Side-Chain Swaps in a Nanobody Against a MarR Family Regulator

The target is a MarR family DNA-binding transcriptional regulator from Chitinophagaceae: MIKNTTSTMQQNHSHSKATLALELGRAQNELRSRLRQSIQIRISETGHDISFELLEIIGLLWREDGIHQQEIGDHLSKDKSSVTYLINALVKRGLVTRVEHDKDRRHKKIFLTSQGKALRKVIYPLVLDCYAQAAGDIAPALLLQSTTMIRQMAGNL

The starting binder is a nanobody (VHH) of 126 residues: QVQLQESGGGLVQAGGSLRLSCAASGGRSRGLAMAWFRQAPGKAREFAAGINVFGDSTDYEDSVKGRFTISRDNAKNTMYLQMNSLKPEDTAVYYCAAGYLEGPLNSQLVPLIDYWGKGTQVTVSS

The site on the target comprises Trp62, Arg63, His75, Arg120, Tyr124, Leu144, Thr147, Thr148 and Arg151 in helices, plus Glu64 in a loop. The nanobody meets it with all three binding loops, CDR1, CDR2 and CDR3. Numbering is sequential along each chain and follows no antibody scheme.

All structures and binding changes here are computed, not measured, and reflect how a model rates each predicted interface. Each mutant is one swap in the parent sequence, meaning the best nanobody so far.

What happens with Arg30→Gly in CDR1, where the arginine rests against the target's Glu64?

Prediction: Binding is improved, and this mutant becomes the parent sequence. Gly30 hardly reaches Glu64, but the binder's Arg28 gains a salt bridge to it. Removing one long, positive side chain may let its neighbour pair with the acid.

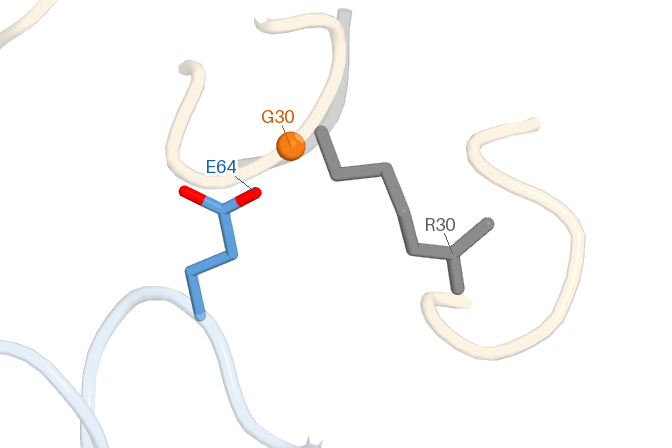
Arg30→Gly beside target Glu64, with the old side chain gray, the new residue orange and the target blue. Only one of the repeated predictions is pictured each time, with dashes for its possible hydrogen bonds; the text counts only contacts that most of the models share.

In CDR3, Pro111 lies against the target's Leu144. How does Pro111→Tyr fare?

Prediction: Binding is greatly reduced, and the nanobody cannot be placed with confidence. Proline may hold the loop in shape while fitting a space too small for an aromatic ring.

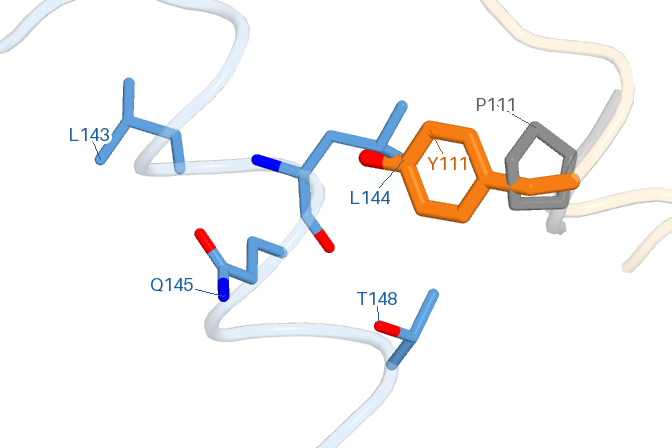
Pro111→Tyr laid onto the parent's pose, with target Leu143, Leu144, Gln145 and Thr148.

Next door, the binder's Leu112 contacts the target's Leu144 and Thr147. What does Leu112→Ser do?

Prediction: The swap sharply reduces predicted binding and leaves no reliable pose. Small, polar serine probably cannot replace the nonpolar surface that leucine offers this helix.

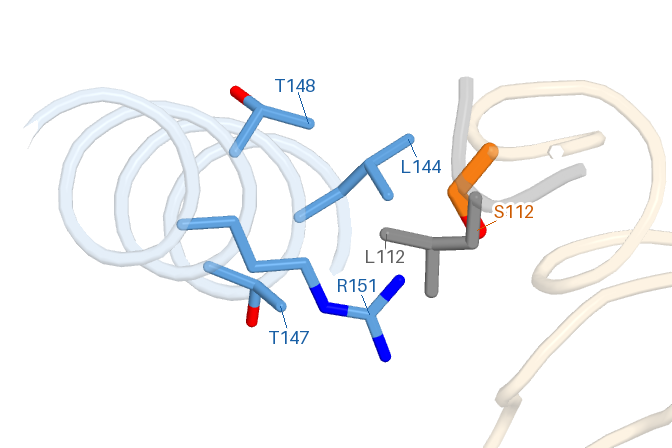
Leu112→Ser laid onto the parent's pose, with target Leu144, Thr147, Thr148 and Arg151.

Asp114 in CDR3 only grazes the target's Arg151. What follows from reversing its charge with Asp114→Lys?

Prediction: Binding is much reduced. Lys114 makes no lasting target contact, and the pose shifts. The binder's Phe54 leaves target Arg63 and Arg120 for target Asp65, Leu112 and Lys117, while the binder's Asp56 loses its salt bridge to Arg120. Repulsion from Arg151 could contribute, as could losing an acid that supports the loop.

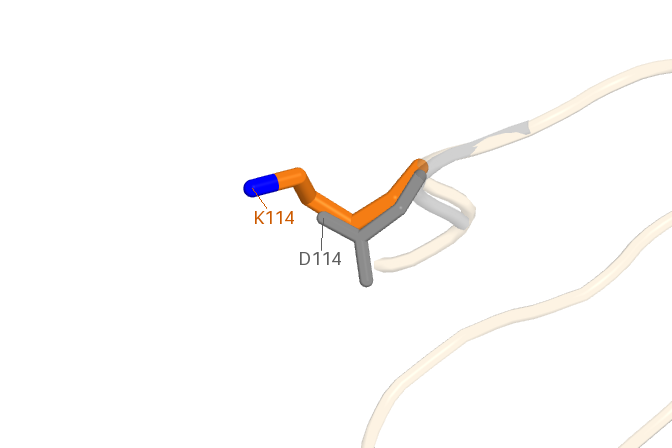
Asp114→Lys with the old binder laid onto the new pose and no target residue near enough to draw.

How does Leu112→Phe turn out, putting a ring where the binder's leucine meets target Leu144 and Thr147?

Prediction: Binding is strongly reduced. Phe112 keeps both contacts, but binder Leu109 replaces Pro111 against Leu144, and binder Arg28 loses its salt bridge to target Glu64 and its packing against target His75. The extra bulk seems to disturb even distant parts of the interface.

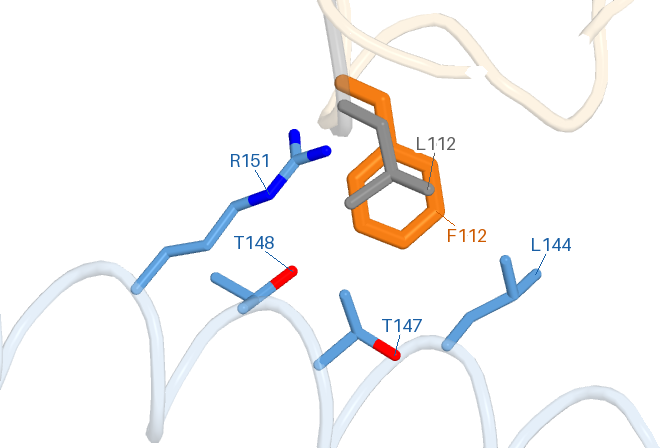
Leu112→Phe with target Leu144, Thr147, Thr148 and Arg151.

Tyr100 in CDR3 hydrogen bonds through its backbone to the target's Arg151. What comes of Tyr100→Phe, which removes the side-chain hydroxyl?

Prediction: There is a large reduction in predicted binding. The backbone bond survives, yet the binder's Arg28 loses its hydrogen bond and packing with target His75. The hydroxyl may help organize the loops, though the local contacts do not explain the result.

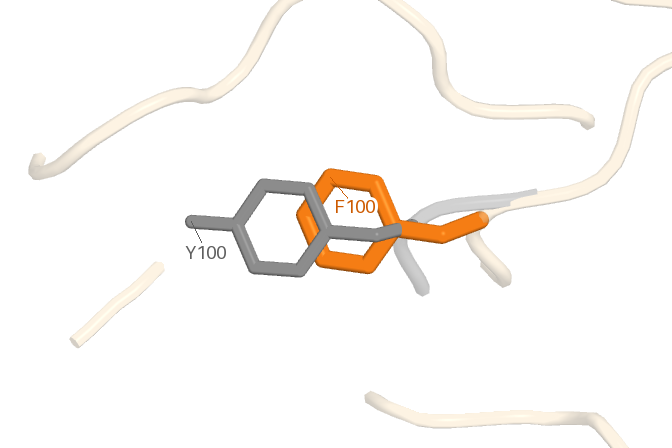
Tyr100→Phe, with no target residue near enough to draw.

In CDR2, Val53 sits against the target's Arg63. What is the effect of Val53→Phe?

Prediction: Binding is greatly reduced, and the arrangement of the complex becomes uncertain. The space beside Arg63 may be too tight for a phenyl ring.

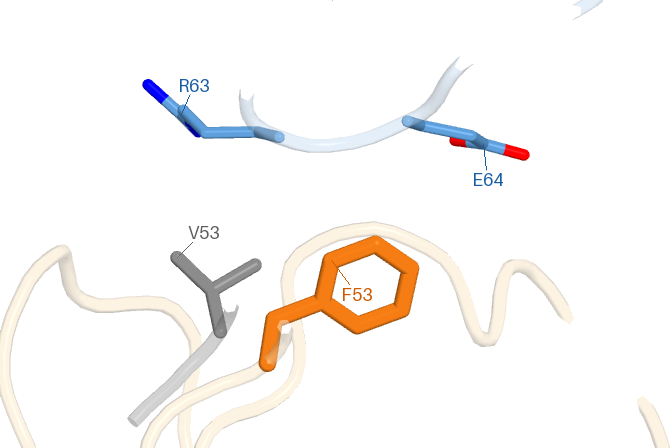
Val53→Phe with target Arg63 and Glu64.

What about Leu112→Pro, at the binder's contact with target Leu144 and Thr147?

Prediction: Binding is heavily reduced, with no dependable placement of the nanobody. Proline has a shorter reach and restricts the backbone, so it may both lose the contact and distort CDR3.

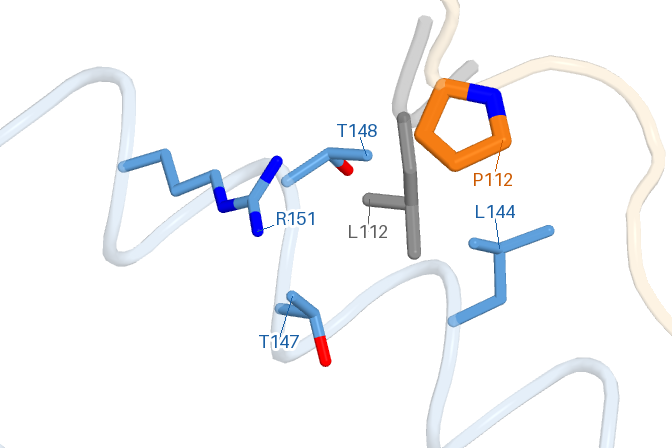
Leu112→Pro laid onto the parent's pose, with target Leu144, Thr147, Thr148 and Arg151.

Phe54 in CDR2 nestles among the target's Trp62, Arg63 and Arg120. How does Phe54→Gln compare?

Prediction: Binding is reduced. Gln54 hydrogen bonds to the backbone of Trp62, but the ring's packing is gone. Target Arg120 trades its salt bridge with binder Asp56 for one with binder Glu102, which loses its hydrogen bond to target Tyr124. A flat aromatic face probably suits tryptophan and arginine neighbours better than a flexible amide does.

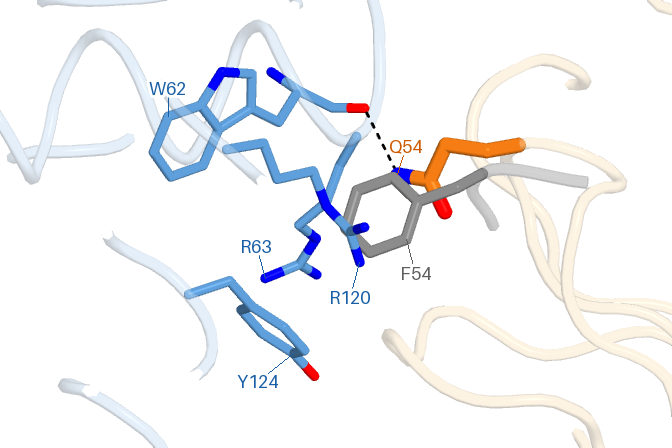
Phe54→Gln with target Trp62, Arg63, Arg120 and Tyr124.

Val53→Ile adds a single carbon to the binder side chain that touches target Arg63. What is the result?

Prediction: This mutant has reduced predicted binding. Ile53 still touches Arg63, and binder Glu102 gains a salt bridge to target Arg120, so the contacts offer no clear cause. Together with the phenylalanine mutant, it suggests little room beyond valine.

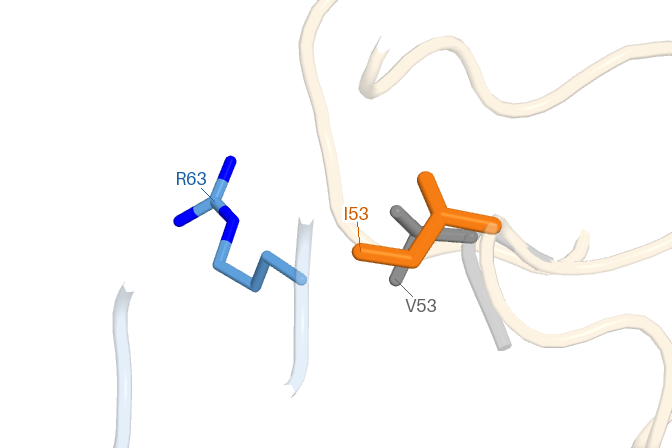
Val53→Ile with target Arg63.

Leu112→Ile moves the branch point of the binder side chain lying on target Leu144 and Thr147. Where does that leave the design?

Prediction: Binding is sharply reduced, and no trustworthy pose emerges. Since the two residues share their size and nonpolar character, shape is the likely issue.

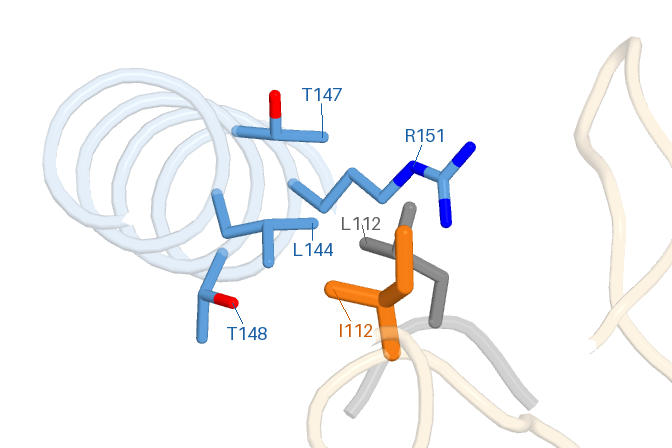
Leu112→Ile with target Leu144, Thr147, Thr148 and Arg151.

Glu102 in CDR3 leans on the target's Tyr124 and hydrogen bonds to it. What does Glu102→Lys bring?

Prediction: Binding is greatly reduced, and the nanobody's position is in doubt. Lysine cannot accept a hydrogen bond as glutamate does, and its charge is probably unwelcome near target Arg63 and Arg120.

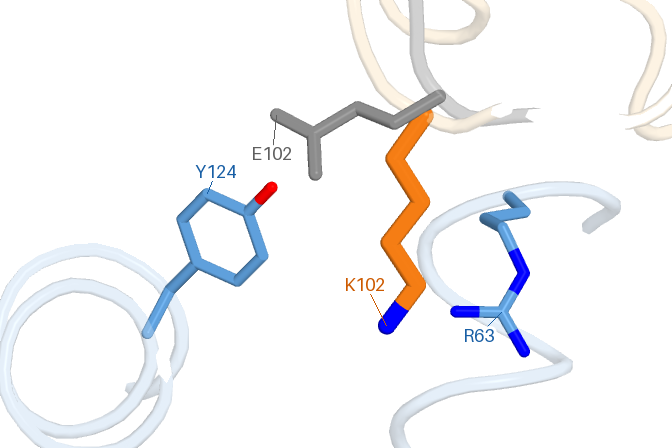
Glu102→Lys laid onto the parent's pose, with target Arg63 and Tyr124.

Asp114→Asn neutralizes the binder residue that brushes target Arg151 while keeping its shape. How does the interface respond?

Prediction: Binding is strongly reduced. The pose moves, and Asn114 has no stable partner on the target. Because asparagine and lysine both do poorly, loss of the negative charge is a likelier common cause than repulsion.

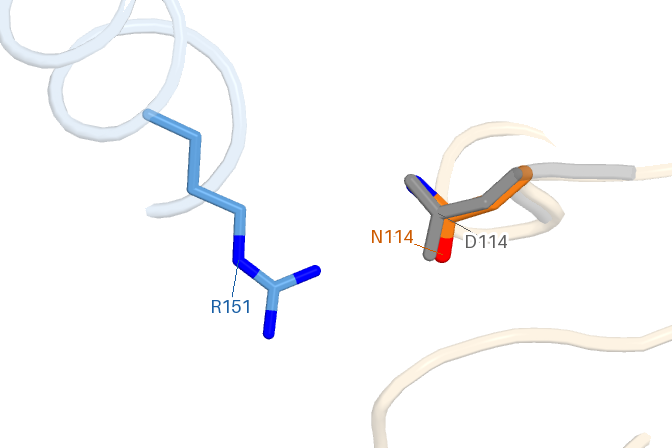
Asp114→Asn with target Arg151.

What does Pro111→Ile do at the binder's contact with target Leu144?

Prediction: The swap greatly reduces predicted binding, and the model settles on no convincing complex. As with tyrosine, nonpolar surface seems no substitute for proline's compact, rigid ring.

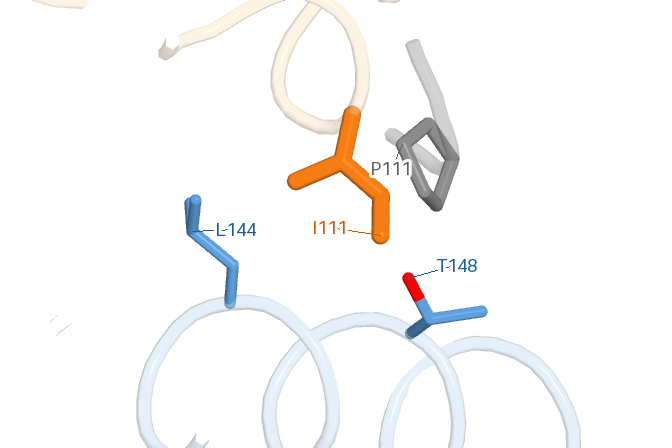
Pro111→Ile with target Leu144 and Thr148.

Arg28 in CDR1 forms a salt bridge with target Glu64, and both lies against and hydrogen bonds to target His75. How does Arg28→Tyr fare?

Prediction: Binding is much reduced. Tyr28 touches both residues and hydrogen bonds to Glu64, while binder Glu102 gains a salt bridge to target Arg120. These apparently cannot make up for arginine's charge and its hydrogen bond to His75.

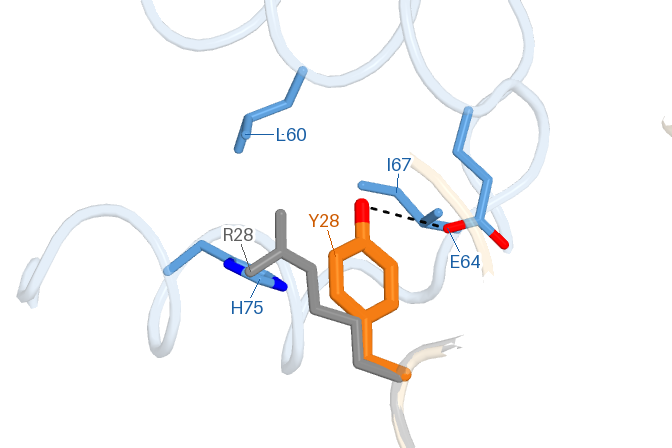
Arg28→Tyr with target Leu60, Glu64, Ile67 and His75.

Glu102→Asp shortens the binder acid that touches and hydrogen bonds to target Tyr124. What happens?

Prediction: Binding is greatly improved, and this mutant, which also carries Gly30, becomes the parent sequence. Asp102 keeps both interactions with Tyr124 and adds packing and a salt bridge with target Arg63. The shorter chain probably holds its carboxylate where it can serve both partners.

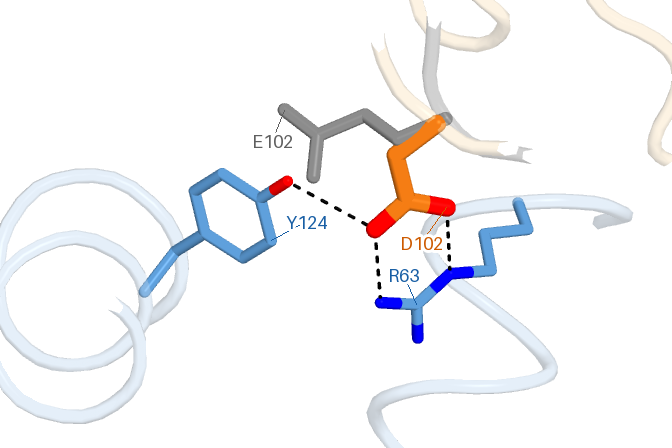
Glu102→Asp with target Arg63 and Tyr124.

In this parent sequence, binder Leu112 rests on target Leu144 alone. What does Leu112→Phe do here?

Prediction: Binding is reduced. Phe112 reaches target Leu144, Thr147 and Arg151, but touching more residues need not mean fitting better. The ring presumably still matches this surface less well than leucine.

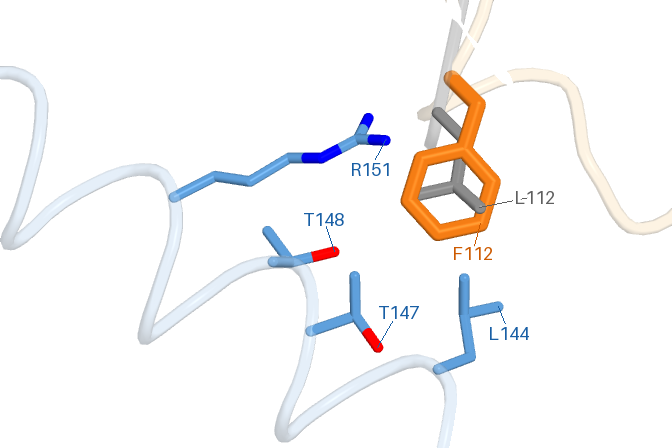
Leu112→Phe in the Asp102 background, with target Leu144, Thr147, Thr148 and Arg151.

With Asp102 in place, how does Leu112→Pro turn out at the binder's contact with target Leu144?

Prediction: Binding is heavily reduced, and the pose is again unreliable. The added salt bridge appears unable to offset a lost leucine or a distorted loop.

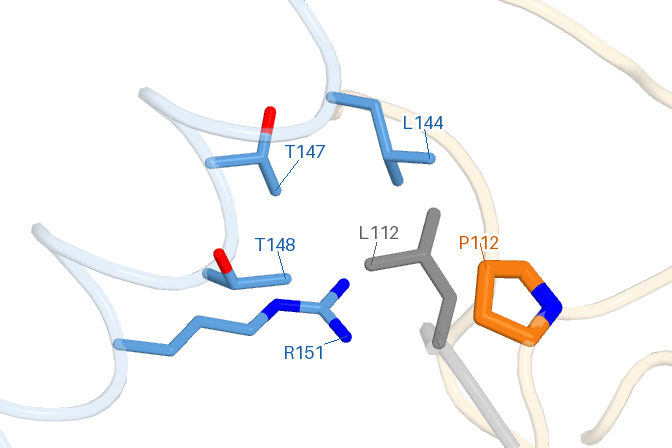
Leu112→Pro laid onto the Asp102 parent's pose, with target Leu144, Thr147, Thr148 and Arg151.

The best design overall carries Arg30→Gly and Glu102→Asp. Its interface is confidently modelled, and its predicted binding is greatly improved over the start.

Its sequence is: QVQLQESGGGLVQAGGSLRLSCAASGGRSGGLAMAWFRQAPGKAREFAAGINVFGDSTDYEDSVKGRFTISRDNAKNTMYLQMNSLKPEDTAVYYCAAGYLDGPLNSQLVPLIDYWGKGTQVTVSS

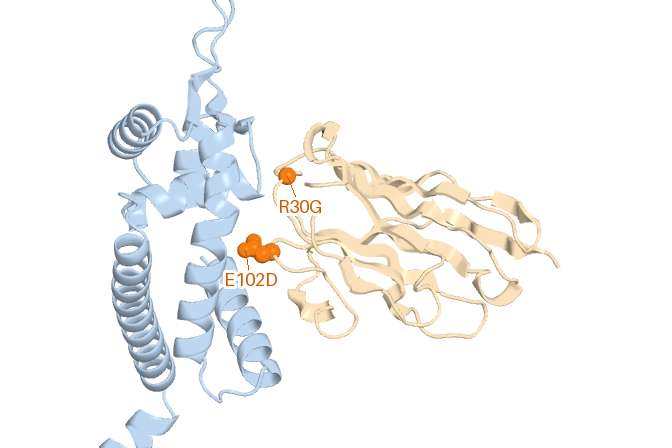
The final complex, with the target pale blue, the binder pale orange and the changes Arg30→Gly and Glu102→Asp as orange spheres.

Against this target, the predictions favor a binder that meets the patch of Trp62, Arg63, Arg120 and Tyr124 with an aromatic ring and short acids. In the best design, binder Phe54 touches all four, Asp102 links target Arg63 and Tyr124, and compact Val53 sits beside Arg63. Binder Asp56 pairs with target Arg120, although no swap tests it.

Elsewhere, they favor binder Pro111 and Leu112 against target Leu144, and Tyr100 with its backbone bonded to target Arg151. Binder position 114 does best as an acid despite little direct contact. In CDR1, they favor glycine at 30 and arginine at 28, which holds target His75 even though its salt bridge to target Glu64 is absent from the final model.

The swaps to avoid in the binder, by these predictions, are extra bulk at 53, glutamine for the ring at 54, lysine at 102, loss of charge at 28 or 114, and removal of the Tyr100 hydroxyl. Pro111 and Leu112 are best kept as they are, since every replacement tried there reduces predicted binding, even one as close as isoleucine for leucine.